Q: The target is a glutaredoxin domain-containing protein from Actinomycetota, with this sequence: MSEVIFYGADWCSDCRRSKAQLNELGVKYELRDVEKEPEFAIQSELVAGRKNIPVILFEDGKFLVEPSNIQLADALRERGLIA

The starting antibody Fv, numbered sequentially along each chain, is: VH: DVQLQESGPSLVKPSQTLSLTCSVTGDSVTDDAWSWIRKFPGNRLEYMGYVYGKDYIFYNPSLKSRISITRDTSKNQYYLDLNSVTTEDTATYYCANRIKTYWGQGTLVTVSA VL: DIVLTQSPATLSVTPGNSVSLSCRASQSVPGFLHWYQQKSHESPRLLIKYVARRLSGIPSRFRGRGRGTRFRLSINSVETEDFGMYFCQQGDRPLVTFGGGTKLEIK

Folding the sequences together gives this model.
Amino acid sequence: MSEVIFYGADWCSDCRRSKAQLNELGVKYELRDVEKEPEFAIQSELVAGRKNIPVILFEDGKFLVEPSNIQLADALRERGLIA
Amino acid sequence: DVQLQESGPSLVKPSQTLSLTCSVTGDSVTDDAWSWIRKFPGNRLEYMGYVYGKDYIFYNPSLKSRISITRDTSKNQYYLDLNSVTTEDTATYYCANRIKTYWGQGTLVTVSA
Amino acid sequence: DIVLTQSPATLSVTPGNSVSLSCRASQSVPGFLHWYQQKSHESPRLLIKYVARRLSGIPSRFRGRGRGTRFRLSINSVETEDFGMYFCQQGDRPLVTFGGGTKLEIK
Repeated sequence: MSEVIFYGADWCSDCRRSKAQLNELGVKYELRDVEKEPEFAIQSELVAGRKNIPVILFEDGKFLVEPSNIQLADALRERGLIA
Repeated sequence: DVQLQESGPSLVKPSQTLSLTCSVTGDSVTDDAWSWIRKFPGNRLEYMGYVYGKDYIFYNPSLKSRISITRDTSKNQYYLDLNSVTTEDTATYYCANRIKTYWGQGTLVTVSA
Repeated sequence: DIVLTQSPATLSVTPGNSVSLSCRASQSVPGFLHWYQQKSHESPRLLIKYVARRLSGIPSRFRGRGRGTRFRLSINSVETEDFGMYFCQQGDRPLVTFGGGTKLEIK
């Protein structure tokens, strides 16, 4: 069961950057491709209130939209997903 | 402000097709996911399906052989057709958009001989 | 399908007292648990999305919490306008499902 859900698309450079950060930090996440699965596009917009990606959703219902690497690392640390 | 209004017959005979219209103001039926939800006697809610974007459609598998959801963008309306109804299809039917979470007022449809 | 089980089915309360409504999911729904209110002769109204995010205009006496498969809606100091049905809803799967509801009624 993944504690992090990642909404994104292959063409999105911010998505590639944040995925690379998660991979480098060893954080497991569930990738939800909004271009390939229309259901995930709906979910992403419902979560964020806007169409921007990536949207990164945590188990506590909090989320980030297009976060900087610092913002994502802070959110992960807050939740004990990294040191 | 987004407003949704259901319209259609309140009484349908078994084996017929239940047809409802949702009229939308304040938003475009092309911009959100547009759904039908029903509430049975006894307060059980069931999500029936939705249309999204250009031509994506999702149907509840329990209804997949009987349900059709379509849109008319020129009238800014979307529709429910439910074929071969039985008395178990008696419910209050709601139209709703999924992302912005506006709901119509609901329309009771009774299926009775 | 994800089954949502709400308890109790009916909750009788005197205005001014606090209550807590339970929703249990048959599978984990990470963050995708929502709460609706439906008063008599009205459409459902979304109160809380994503476990704890109150919508604009929803009084702070409504609070959600939980994770995984166990979720609760709390109403501190119930007011007479709060009586009605409360449904939890999951949206983690393409097939959206609702709980069976809790009726909040005056004692």

A: Everything said here about structures and binding comes from computed predictions, not measurements.

Q: Should light Gly31→Ala with light Phe32→Ile be avoided?

A: No, predicted binding improves greatly, and this mutant becomes the baseline. In CDR-L1, Ala31's methyl group settles against target Leu57 and Glu59, which glycine scarcely reaches. Ile32 keeps only Leu57 of phenylalanine's several partners, so a snugger fit may matter more than broad contact.

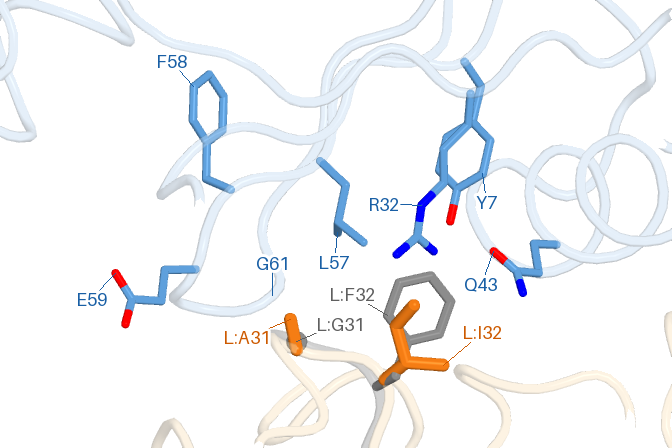
Light Gly31→Ala and Phe32→Ile near target Leu57 and Glu59, with old side chains gray, new ones orange and target residues blue. The close-ups each come from a single predicted structure, whose polar contacts are dashed; the text goes by what most predictions agree on, which may be fewer bonds.

Q: How would you describe the impact of light Arg53→Leu with light Arg93→Pro?

A: Negative, most likely. Leu53 in CDR-L2 still touches target Phe63 but cannot make arginine's hydrogen bond to the Val47 backbone. Pro93 meets target Glu39, while nearby light Gly91 loses its backbone bond to target Gln43. Either loss could matter.

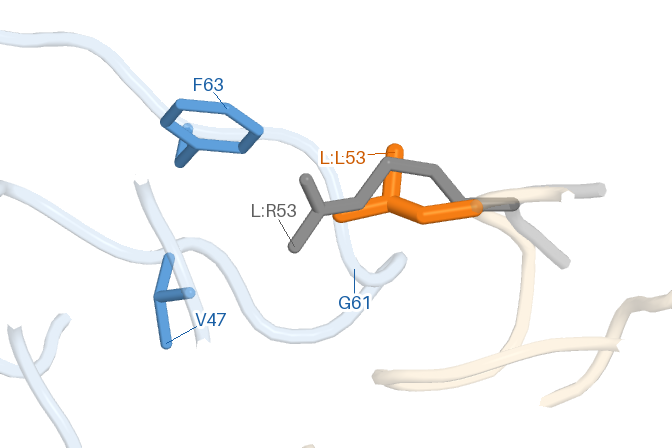
Light Arg53→Leu beside target Val47 and Phe63.

Q: Can I order heavy Arg98→Met with light Lys49→Val without worrying about losing binding?

A: No, predicted binding drops sharply. Uncharged methionine forfeits the CDR-H3 salt bridge to target Glu39, along with contact with Ile42. In the framework, valine loses lysine's hydrogen bond to the target Leu46 backbone.

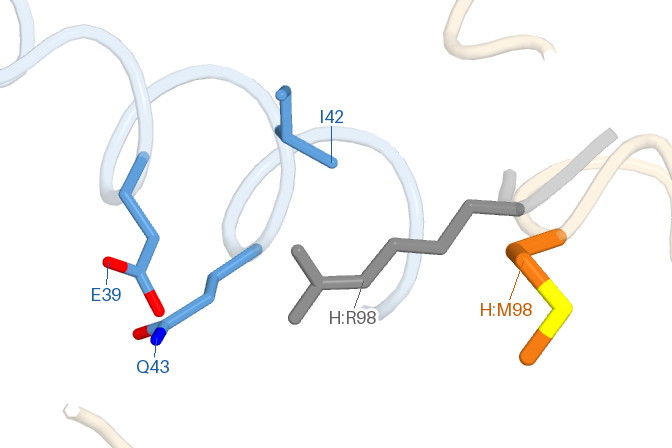
Heavy Arg98→Met near target Glu39 and Ile42.

Q: What happens to affinity with heavy Tyr56→Leu, heavy Arg98→Ala and light Ile32→Thr?

A: Predicted affinity falls steeply. Leu56 still rests on target Pro38, but the smaller, polar Thr32 lets go of target Leu57, and the Glu39 salt bridge disappears again. That repeat points to heavy Arg98, though it never changes alone.

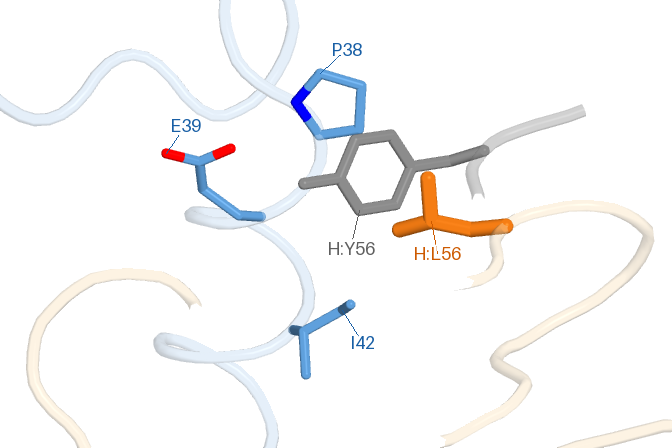
Heavy Tyr56→Leu beside target Pro38.

Q: Should light Pro30→Ser with light Arg53→Gln be avoided?

A: Not necessarily; the pair is predicted to be neutral and is not kept. Serine only grazes proline's partner, target Ile5. Gln53 stays against target Phe63 and hydrogen-bonds to the backbone of Gly61 instead of Val47, suggesting that a donor here matters more than charge.

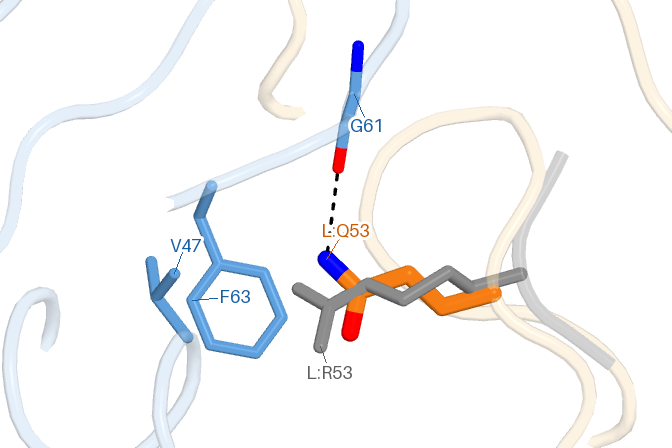
Light Arg53→Gln near target Val47, Gly61 and Phe63.

Q: How would you describe the impact of light Ser28→Met with light His34→Trp?

A: Probably negative. Met28 touches target Met1, as serine does, and Trp34 gains contact with target Leu46. But light Arg53 and Asp92 lose hydrogen bonds to target Val47 and Gln43, perhaps because the added bulk shifts the loops.

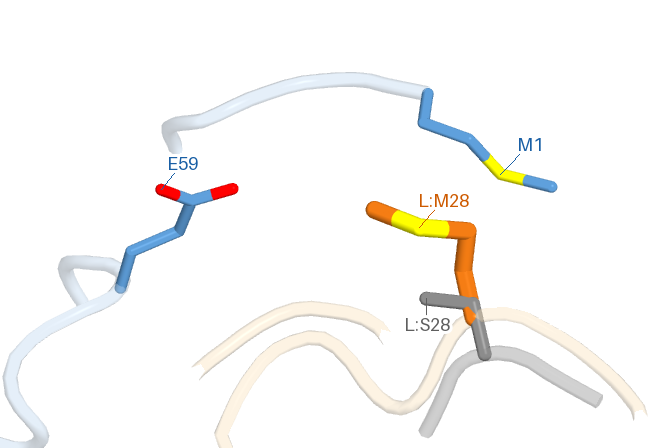
Light Ser28→Met beside target Met1.

Q: Can I order heavy Tyr50→Met, light Ile32→His and light Asp92→Asn without losing binding?

A: Yes, binding is expected to improve, and this becomes the baseline. His32 trades greasy contact with target Leu57 for hydrogen bonds to Tyr7 and Gln43, plausibly suiting those polar neighbours. Asn92 in CDR-L3 turns a salt bridge to target Arg32 into a hydrogen bond. Met50 stays on target Ile42 but drops tyrosine's bond to Glu39. No single edit can be credited.

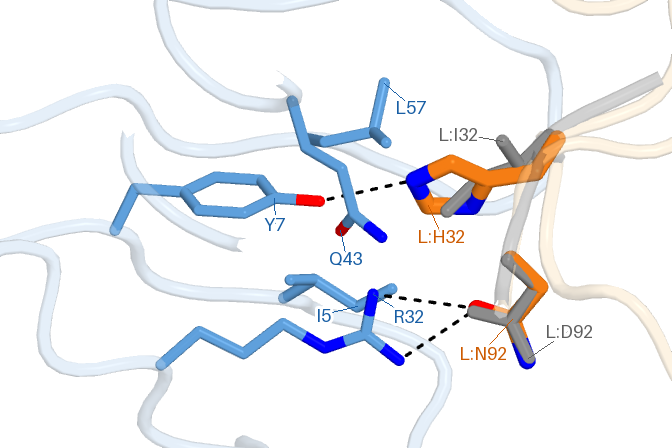
Light Ile32→His and Asp92→Asn among target Tyr7, Arg32 and Gln43.

Q: What happens to affinity with light Tyr50→Phe and light Pro94→Leu?

A: Predicted affinity holds steady, so the baseline stays. Phe50 covers the same hydrophobic patch of target Leu46, Val47 and Leu57, so the hydroxyl seems dispensable. Leu94 takes over proline's contact with target Glu39.

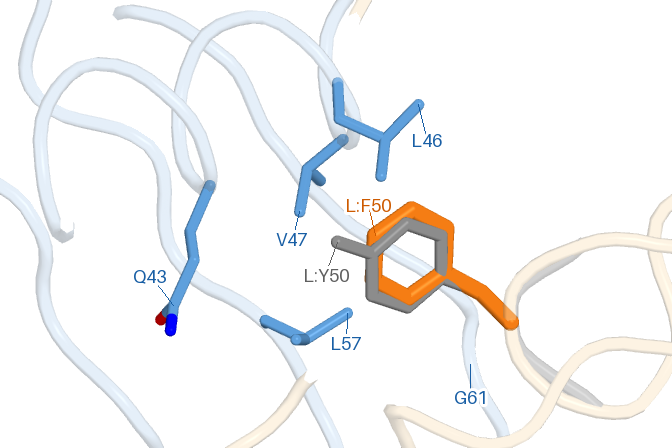
Light Tyr50→Phe against target Leu46, Val47 and Leu57.

Q: Should light Pro30→Phe with light Val51→Ile be avoided?

A: No, it boosts predicted binding and becomes the baseline. Where proline meets only target Ile5, the ring spreads across Glu3 to Ile5 and Leu57 to Glu59. The longer Ile51 reaches target Asp60. The extra buried surface may outweigh light Arg67's lost salt bridge to target Glu3.

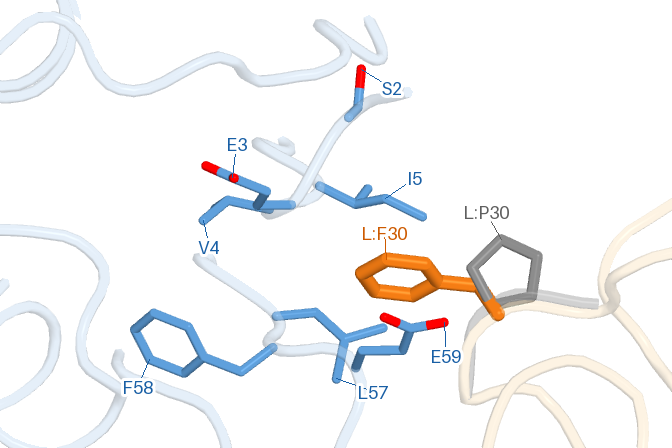
Light Pro30→Phe over target Glu3, Ile5, Leu57 and Glu59.

Q: How would you describe the impact of light His32→Phe with light Asn92→Asp?

A: Most likely negative. Both restore starting residues. Phe32 lies against target Ile5 and Leu57 but cannot hydrogen-bond to Tyr7, and light Gly91 loses its bond to target Gln43. Asp92 regains the salt bridge to target Arg32, apparently without compensating.

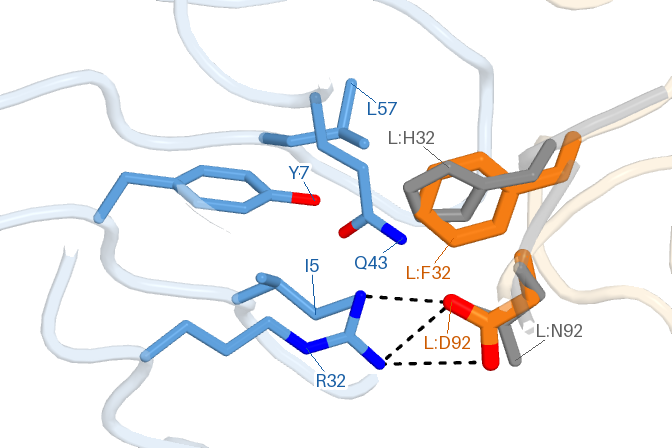
Light His32→Phe and Asn92→Asp near target Tyr7, Arg32 and Leu57.

Q: Can I order light Phe30→Gln with light Tyr50→Phe without losing binding?

A: Yes, binding should hold steady, though the baseline stays. Gln30 keeps only target Ile5 of the ring's partners, but adds hydrogen bonds to Glu30 and Arg32, possibly an even trade. Phe50 again preserves tyrosine's contacts.

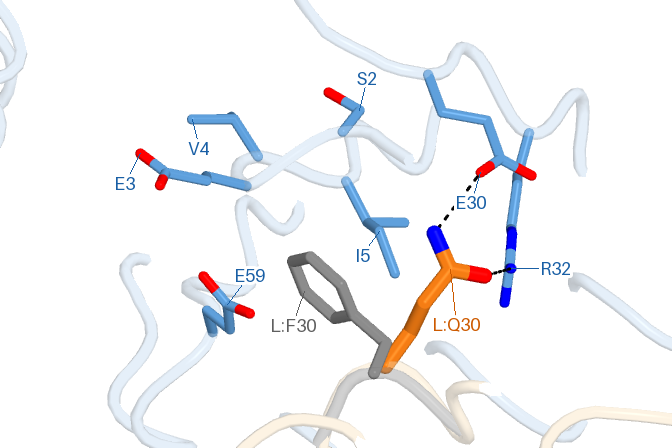
Light Phe30→Gln near target Ile5, Glu30 and Arg32.

Q: What happens to affinity with light Phe30→Tyr and light His32→Asn?

A: Predicted affinity barely moves, and neither edit is kept. Tyr30 sheds most of phenylalanine's contacts, staying on target Ile5 and hydrogen-bonding to Glu30. The shorter Asn32 loses the bond to target Tyr7, so that bond appears not to be essential.

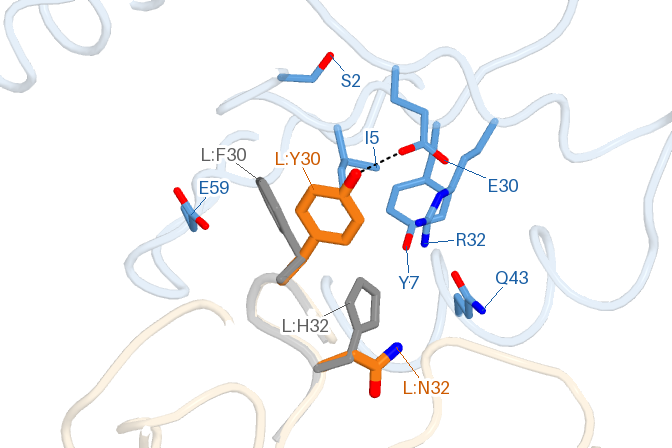
Light Phe30→Tyr and His32→Asn near target Ile5, Tyr7 and Glu30.

Q: Should light Tyr50→Phe with light Gly91→Ala be avoided?

A: Not necessarily; it is neutral in the predictions, leaving the baseline unchanged. Phe50 holds target Leu46 and Val47, though not Leu57. Position 91 bonds to target Gln43 through its backbone, which alanine does equally.

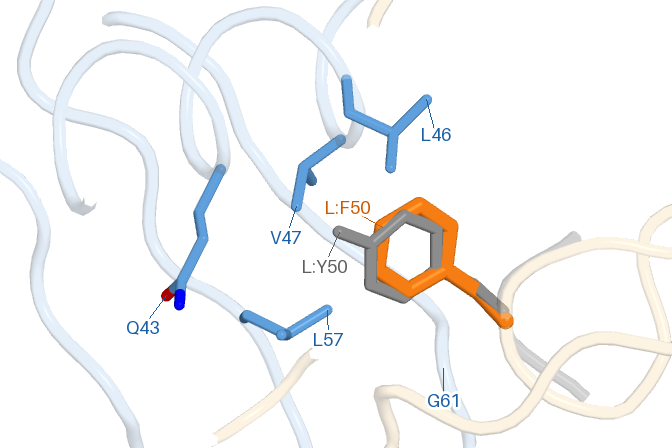
Light Tyr50→Phe beside target Leu46 and Val47.

Q: How would you describe the impact of heavy Tyr56→Phe with light Arg93→Asp?

A: Negligible, most likely, so the baseline stands. Either ring at position 56 in CDR-H2 rests on target Pro38. Position 93 only skims target Glu39 and Gln43, which may be why reversing its charge is tolerated.

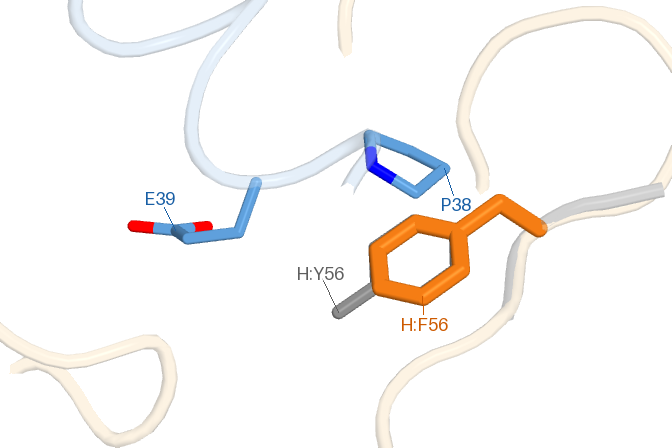
Heavy Tyr56→Phe next to target Pro38 and Glu39.

Q: Can I order light Phe30→Gly with light Gly91→Ser without losing binding?

A: Yes, binding is expected to hold, with no change of baseline. Ser91 keeps the backbone bond to target Gln43, and light His32 gains a hydrogen bond to target Arg32. Yet Gly30 abandons all the ring's contacts. The contacts don't fully explain this, and it casts doubt on crediting Phe30 for the earlier gain.

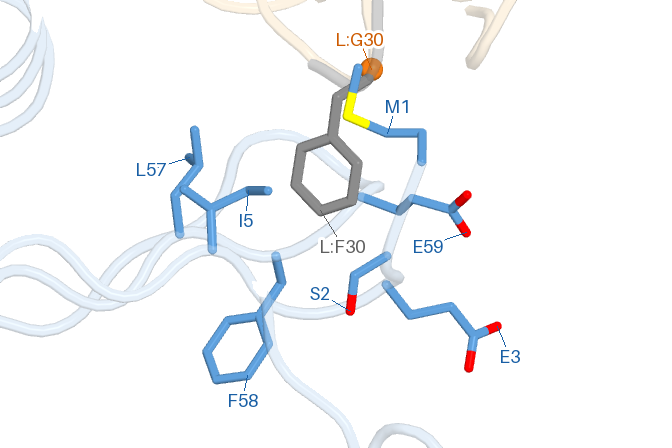
Light Phe30→Gly near target Ile5, Leu57 and Glu59.

Q: Which design is best overall?

A: The current baseline, predicted with a confident interface and far better binding than the start. It carries heavy Tyr50→Met and light Pro30→Phe, Gly31→Ala, Phe32→His, Val51→Ile and Asp92→Asn: VH: DVQLQESGPSLVKPSQTLSLTCSVTGDSVTDDAWSWIRKFPGNRLEYMGMVYGKDYIFYNPSLKSRISITRDTSKNQYYLDLNSVTTEDTATYYCANRIKTYWGQGTLVTVSA VL: DIVLTQSPATLSVTPGNSVSLSCRASQSVFAHLHWYQQKSHESPRLLIKYIARRLSGIPSRFRGRGRGTRFRLSINSVETEDFGMYFCQQGNRPLVTFGGGTKLEIK

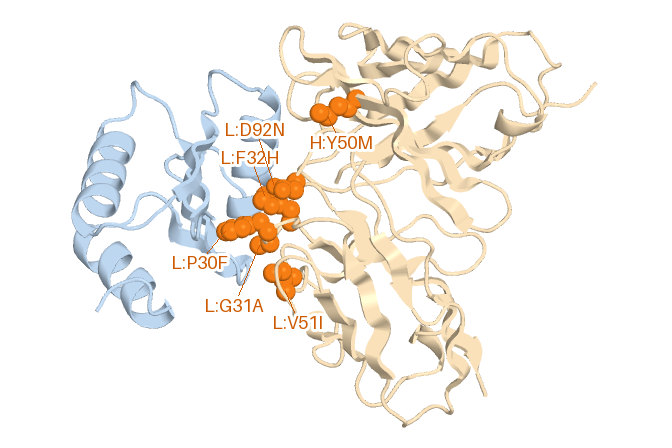
The whole final complex, with the target pale blue, the binder pale orange and changed side chains as orange spheres.

Q: What does this target want from a binder?

A: The predictions favor a positive charge at heavy 98 facing target Glu39, with hydrophobic or aromatic side chains at heavy 50, 52, 56 and 99 around target Pro38 and Ile42. They favor a ring at light 50 over target Leu46 and Val47, flanked by donors at light 49 and 53 that reach the target backbone.

Near target Tyr7, Arg32 and Leu57, the favored light-chain set is Ala31, His32, Ile51 and Asn92, with the backbones of 91 and 92 bonding to target Gln43. Light 30 tolerates large, small and polar residues.

Although these edits only appear in combination, the predictions argue against removing heavy Arg98, hydrophobic swaps at light 49 or 53, proline at light 93, added bulk at light 28 and 34, and restoring light Phe32 with Asp92.